Side-chain swaps in a nanobody against a cupin protein

A surface made largely of loops poses an awkward chemical problem: a binder has to cover nonpolar atoms without stranding the polar backbone groups beside them. Such a surface, bordered by helices and strands, was the site on this quercetin dioxygenase-like cupin family protein from Actinomycetes. All structures and binding effects here were predicted by computation, and none was measured.

Target sequence: MDIELVTAADGELIDNGLLQIRIIEDGSNTGHRLGITEVRLGPAAAGPPQHLHRSHEETFYVVSGRVRFTSGQRHADLTAGGLVTAPIGVPHTFANPDTERGAVLLVTYTPDRYIGYFRDMARLDCGVDGLHESAYLELMSRYDTEPFPPR

Starting nanobody: QVQLQESGGGLVQAGGSLRLSCAASEHNLDINIVGWFRQAPGKEREFVAAIQLFNGKTYYADSVKGRFTISRDNAKRTQYLQMSSLKPEDTAVYYCAAGEGWFPSSLEGGYSYWGQGTQVTVSS

Modelled complex:
Amino acid sequence: MDIELVTAADGELIDNGLLQIRIIEDGSNTGHRLGITEVRLGPAAAGPPQHLHRSHEETFYVVSGRVRFTSGQRHADLTAGGLVTAPIGVPHTFANPDTERGAVLLVTYTPDRYIGYFRDMARLDCGVDGLHESAYLELMSRYDTEPFPPR
Amino acid sequence: QVQLQESGGGLVQAGGSLRLSCAASEHNLDINIVGWFRQAPGKEREFVAAIQLFNGKTYYADSVKGRFTISRDNAKRTQYLQMSSLKPEDTAVYYCAAGEGWFPSSLEGGYSYWGQGTQVTVSS
């Protein structure tokens, strides 16, 4: 087996204009032990509502810019070189507090399964009667993910 | 404490266009959804449109779908409602709203912060 190469021009892109997710390693080259995405946050971009995962951990490495991480009622801003680990069961979210500049995160998923959530979420908005609350919750549940605080 | 302020209302002839704006007084990371409601005289306040902030997904009442567009500029903490092909039935006070819920809601209970409203009048 050889090394696998993904250049800056490669990867599977999911872009909603406010947040761009580039799937760099979907786990197919890691025996499904590790997934990796690059997340680009525009100026003042909100991240997802606060949530937690029951079956995977995440790490968030700040490649550039400033990212605010929140867990519960606590938060901290990190810049390039900083890392946040979100262990299984620990609530978290992130946002870009800078109104003028973007930020970039490298995110890891152990194991990789949660990568499928991004693909499935992108397909939910298909121009039918809009997105229903139950569809969001059902999708999150399929990926062992829960809102925080609990609903 | 977040305060919302609408602007851009006014008088317009049927078939015309208006753009409403709503600015928030401060950044609030707990806000996940923003939207617009309207209330015609003698009627209950009704849902118009919403946008979920982190994924940009939009939701519209059937009565405005295809004619109205909601958008958001997070850096300015401002949402917009672009209204076109206006009808006399669109005459109402328009309220902007913001909420902390996980997903867009067409119910008023999904929103914690409300503007004071801006009048839109569509003449025949």
């Amino acid at each position: 087996m050889d090394i696998e190469l993904v250049t800056a021009a490669d990867g599977e892109l999911i872009d909603n204009g406010l947040l761009q997710i580039r799937i760099i390693e979907d786990g197919s080259n890691t025996g499904h032990r590790l997934g990796i995405t690059e997340v680009r946050l525009g100026p003042a971009a909100a991240g997802p509502p606060q949530h937690l995962h029951r079956s995977h951990e995440e790490t968030f490495y700040v490649v550039s810019g400033r990212v605010r991480f929140t867990s519960g009622q606590r938060h901290a801003d990190l810049t390039a070189g900083g890392l946040v680990t979100a262990p299984i069961g620990v609530p978290h979210t992130f946002a870009n507090p800078d109104t003028e500049r973007g930020a970039v995160l490298l995110v890891t998923y152990t194991p990789d399964r949660y990568i499928g959530y991004f693909r499935d979420m992108a397909r939910l908005d298909c121009g039918v009667d809009g997105l229903h609350e139950s569809a969001y919750l059902e999708l999150m549940s399929r990926y062992d993910t829960e809102p925080f605080p609990p609903r | 404490q977040v305060q919302l302020q609408e602007s851009g209302g006014g008088l317009v002839q049927a078939g015309g266009s208006l753009r409403l704006s709503c600015a928030a007084s401060e950044h609030n990371l707990d806000i996940n959804i923003v939207g617009w409601f309207r209330q015609a005289p003698g009627k209950e306040r009704e849902f118009v449109a919403a946008i979920q902030l982190f994924n940009g997904k939009t939701y519209y009442a059937d009565s405005v779908k295809g004619r109205f567009t909601i958008s958001r500029d997070n850096a300015k903490r401002t949402q917009y409602l672009q209204m076109s092909s206006l009808k006399p039935e669109d005459t109402a006070v328009y309220y902007c709203a913001a909420g902390e819920g996980w997903f867009p809601s067409s119910l008023e209970g999904g929103y914690s912060y409300w503007g004071q409203g801006t009048q839109v009048t569509v003449s025949s």

The starting nanobody could not be placed reliably on the target. It served as the first running best, and each round changed whichever design held that place.

1. Modeling suggested that, upon swapping F to R at position 103, the binder lost affinity. This put a flexible cation in place of an aromatic ring in CDR3. Neither version had a trustworthy pose, so contacts could not explain the result, and F103 stayed.

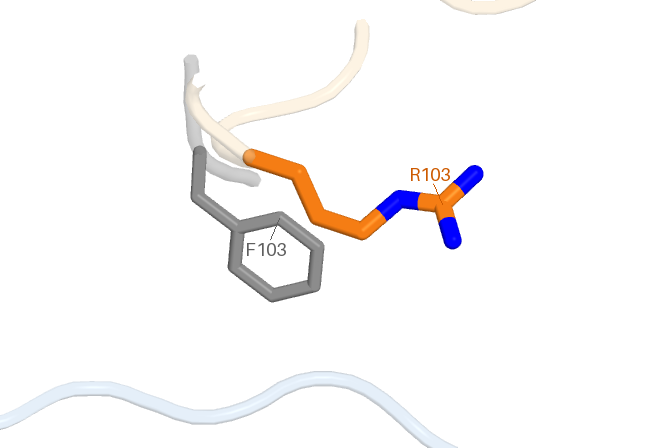
F to R at position 103, old binder overlaid on the new pose, with the old side chain gray, the new orange, and no target residue (blue in other close-ups) near enough to draw. Each close-up shows one of several predicted models, with close polar atoms joined by dashes; the text follows the consensus of the predictions, so the two can differ.

2. Once F to K at position 54 and P to L at position 104 were in the sequence, predicted affinity was lower. CDR2 traded a ring for a charge, and CDR3 lost a backbone constraint. The placement remained uncertain, neither swap could be blamed alone, and both were dropped.

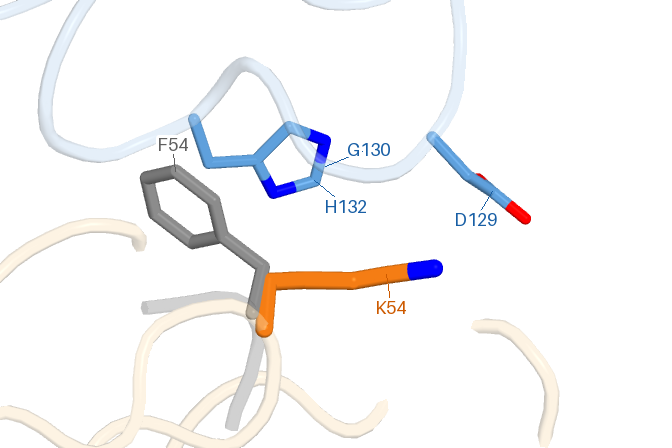
F to K at position 54, old binder overlaid on the new pose, near target D129, G130 and H132.

3. In silico, H to K at position 27 with L to K at position 29 lowered affinity. Both added positive charge to CDR1, but there was still no dependable interface to interpret. The starting sequence remained the running best.

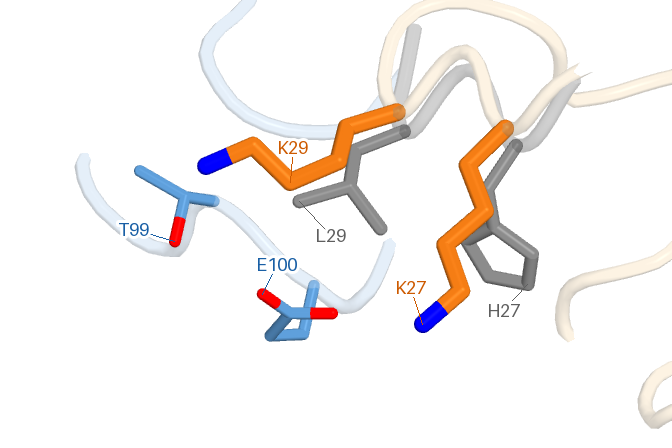
Lysine swaps at positions 27 and 29, old binder overlaid on the new pose, near target T99 and E100.

4. Modeling suggested that, with G to I at position 56 and S to N at position 105, the binder gained affinity. A credible pose emerged, with I56 in CDR2 against target G17 and L18, while N105 in CDR3 found no consistent partner. The added nonpolar surface may have helped, though the swaps were not tested separately. Both entered the running best.

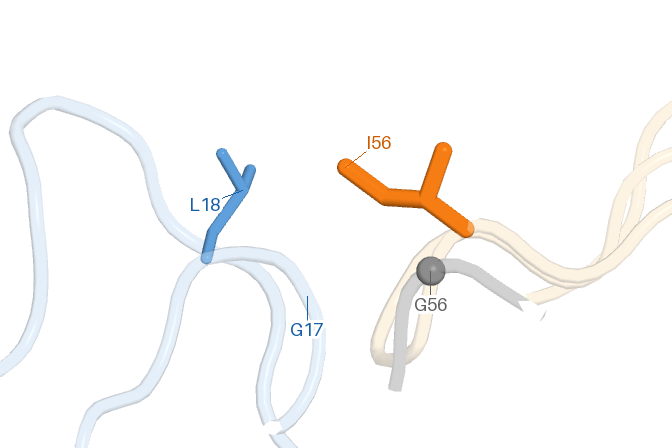
G to I at position 56, beside target G17 and L18.

5. With W to Y at position 102 in place, predicted affinity was far lower. This CDR3 tryptophan had lain against target P49, Q50, H51, M140 and P147 and hydrogen-bonded to the Q50 backbone. With tyrosine the pose became unreliable, suggesting that this design depended on the larger ring. W102 stayed.

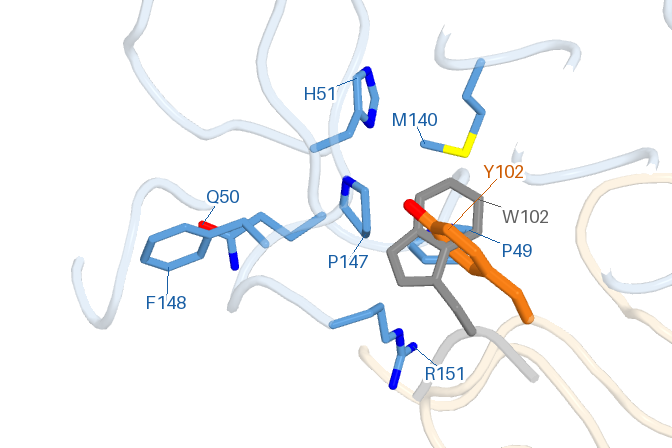
W to Y at position 102, among target P49, Q50, H51, M140 and P147.

6. In silico, F to L at both positions 54 and 103 lowered affinity sharply. Binder F54 had covered target N16, G47, P48 and P49, while F103 had met target E133, L137 and R151. The leucine variant had no convincing pose and was discarded. Hydrophobicity alone was apparently insufficient at one or both positions.

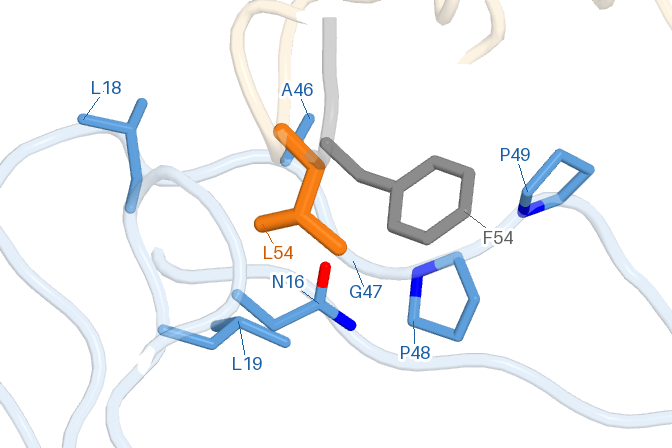
F to L at position 54, overlaid on the earlier pose, near target N16 and G47 to P49.

7. Modeling suggested that, upon swapping N to Q at position 32 and F to Y at position 54, the binder lost affinity. Q32 in CDR1 kept target P49 and added hydrogen bonds to the G47 and P48 backbone. Y54 reached target L19 but lost P49 and the backbone bond to L18, while binder K57 lost its salt bridge to target D125. The new bonds seemingly failed to cover these losses, and neither swap was kept.

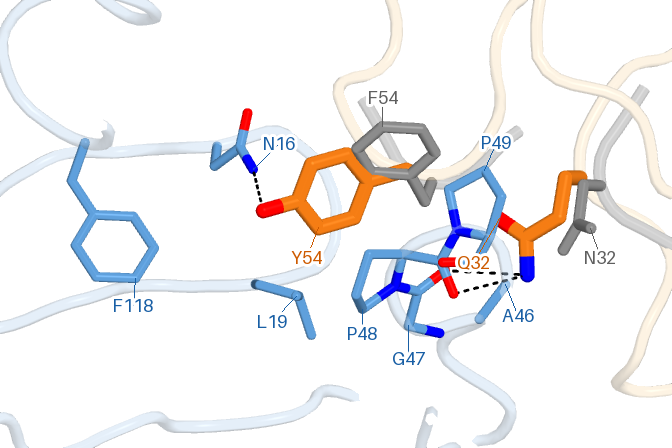
N to Q at position 32 and F to Y at position 54, near target L19 and G47 to P49.

8. Once N to I at position 32 and F to R at position 54 were introduced, computed affinity was much lower. Both original residues had touched target P49, and the variant could no longer be placed with confidence. Arginine may have suited this proline-rich patch poorly, although isoleucine could have shared the blame. Both were dropped.

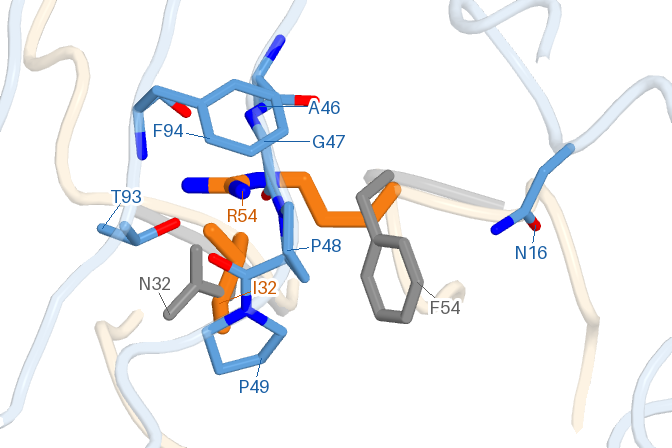
N to I at position 32 and F to R at position 54, overlaid on the earlier pose, near target G47 to P49.

9. In silico, F to W at position 54 raised affinity greatly. Tryptophan kept the packing on target G47, P48 and P49 and added a hydrogen bond to target Y136. A broad indole suits proline rings and carries an NH that phenylalanine lacks, which plausibly explained the gain. Binder H27 also reached target A44, and binder K57 left target D125, G127 and V128 for M121. This became the running best.

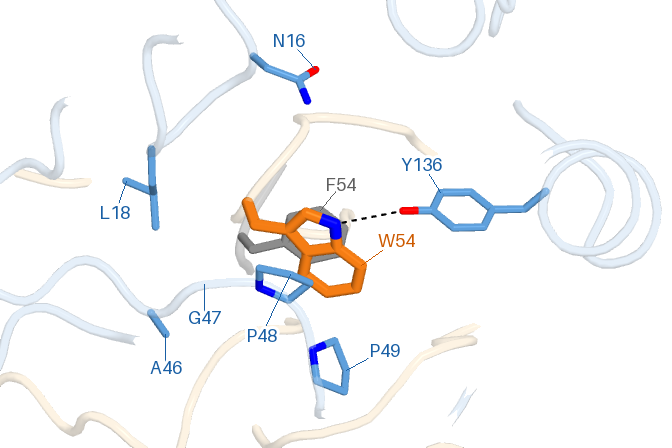
F to W at position 54, with target G47, P48, P49 and Y136.

10. Modeling suggested that, with L to A at position 29 and T to I at position 58, the binder lost affinity. L29 had nestled against target A44, N96 and P97, whereas alanine only grazed A46 and A95. In CDR2, the backbone hydrogen bond from position 58 slipped from target L131 to G130, and binder Y60 lost target D129 and G130. Either disturbance could have mattered, and neither swap was retained.

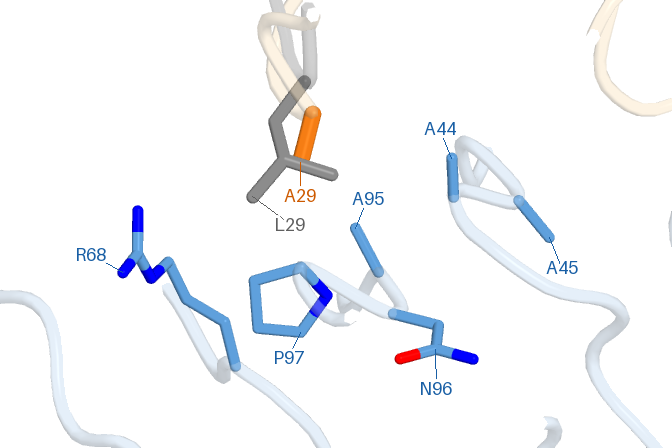
L to A at position 29, near target A44, A95, N96 and P97.

11. With W to Y at position 102 in the current running best, predicted affinity was about unchanged. Tyrosine retained packing on target P49, Y136, M140 and P147, and hydrogen-bonded to H51 and the P49 backbone instead of Q50. Only binder W54 distinguished this from round 5, so it probably steadied the complex enough to tolerate the smaller ring. The running best kept W102.

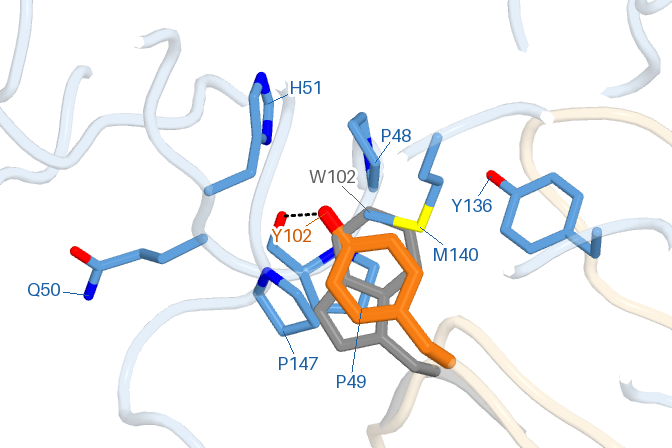
W to Y at position 102, among target P49, H51, Y136, M140 and P147.

12. In silico, N to L at position 55 with W to F at position 102 lowered affinity. In CDR2, L55 touched target M121 but gave up asparagine's hydrogen bonds to target Y136 and the N16 backbone. F102 still packed broadly but lacked the bond to target Q50, and binder W54 lost its own to Y136. Missing polar contacts were a likely cause, and the pair was rejected.

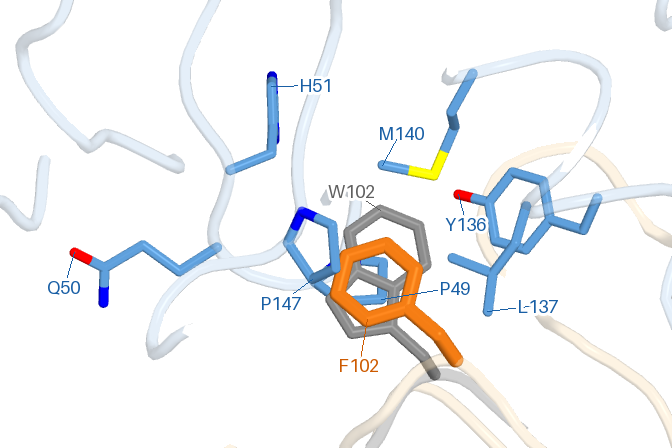
W to F at position 102, among target P49, Q50, Y136 and M140.

13. Modeling suggested that, upon swapping Q to Y at position 52, the binder roughly retained its affinity. This CDR2 glutamine had rested on target Y136, whereas tyrosine merely brushed Y136 and P49. Binder W54 exchanged its hydrogen bond for packing on target Y136 and L19, perhaps an even trade. Q52 stayed.

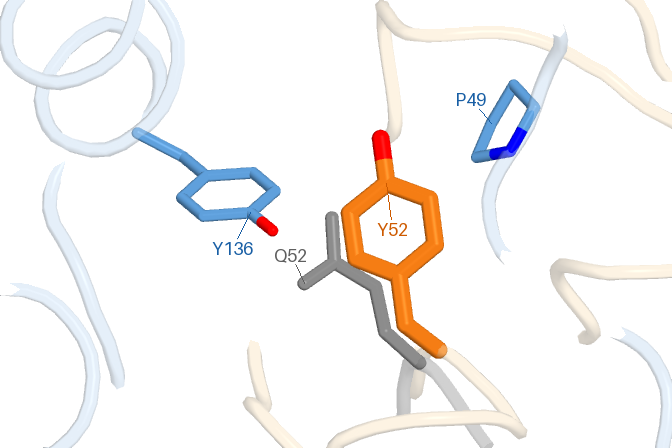
Q to Y at position 52, beside target P49 and Y136.

14. Once N to G at position 55 and N to S at position 105 were in the sequence, expected affinity was far lower. Glycine lost the hydrogen bonds to target N16 and Y136, and the pose shifted, taking binder H27 and L29 off target A44. Position 105 made only glancing contact either way, which pointed to position 55 without proving it responsible. Both swaps were dropped.

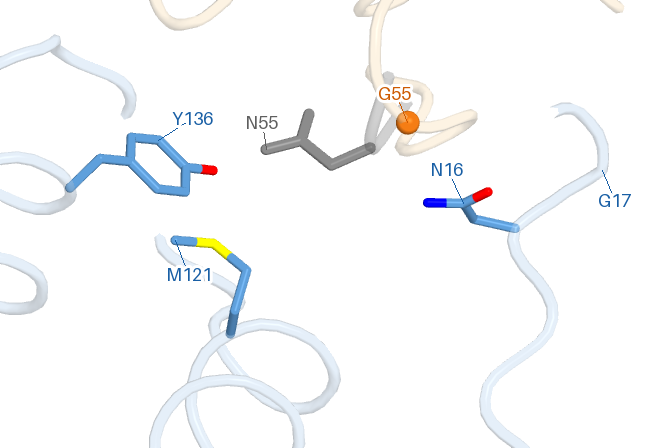
N to G at position 55, near target N16, G17, M121 and Y136.

15. In silico, L to D at position 53 left affinity essentially unaltered. This CDR2 leucine had leaned on target L18, while aspartate scarcely reached N16 and L18. Tolerance of a charge suggested a partly exposed position whose packing contributed little. The running best kept L53.

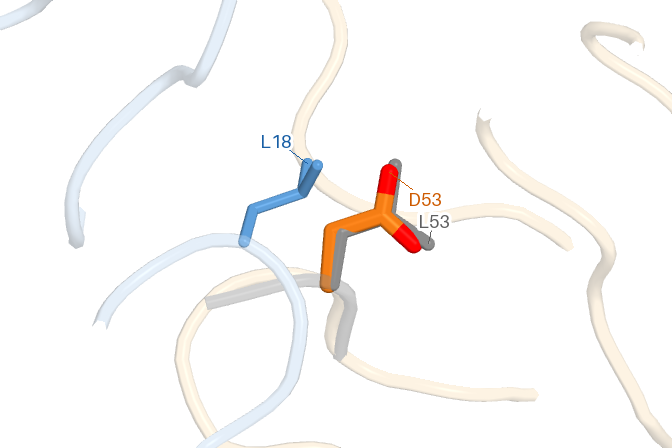
L to D at position 53, beside target L18.

16. Modeling suggested that, with I to G at position 56 and E to K at position 108, the binder gained affinity. Restoring glycine loosened the contact with target G17, and binder W54 picked up target L19. Position 108 in CDR3 had no stable partner with either charge, so the contacts did not clearly explain the gain. Isoleucine was evidently dispensable here, and both swaps were kept.

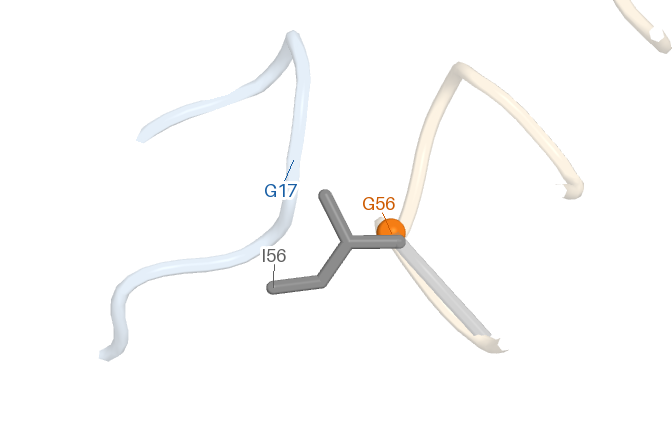
I to G at position 56, beside target G17.

The best design overall came from round 16. It differed from the start by W54, N105 and K108, and had a confidently modeled interface and far higher predicted affinity.

Final sequence: QVQLQESGGGLVQAGGSLRLSCAASEHNLDINIVGWFRQAPGKEREFVAAIQLWNGKTYYADSVKGRFTISRDNAKRTQYLQMSSLKPEDTAVYYCAAGEGWFPNSLKGGYSYWGQGTQVTVSS

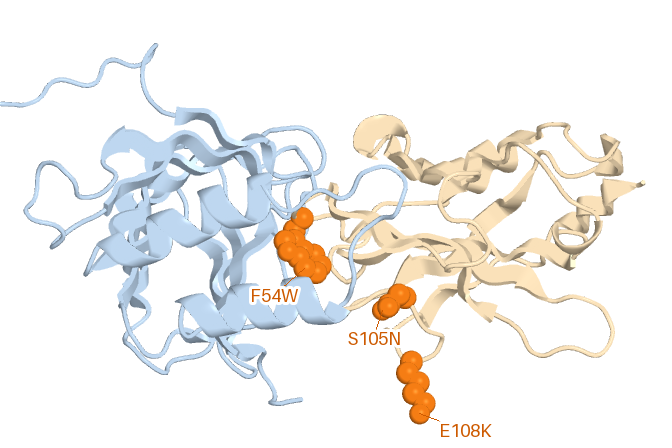
The final complex, with the target pale blue, the binder pale orange and side chains that differ from the start as orange spheres.

For this target, the predictions favored large aromatics around its P48, P49 and Y136. Tryptophan was the clearest preference at binder position 54. Position 102 also suited tryptophan, accepting tyrosine only once W54 was present. Paired swaps gave more tentative support to a hydrogen-bonding asparagine at 55, a leucine at 29 against target A44 and P97, and a phenylalanine at 103 against the helix bearing target E133 and L137. Binder K57 to Y60 extended the interface along target M121 to L131, partly through backbone hydrogen bonds, while binder positions 52 and 53 tolerated the swaps tried. The predictions argued against charged or aliphatic residues at 54 and 103, a shorter side chain at 29, and loss of the amide at 55, although most of those were seen only alongside another swap.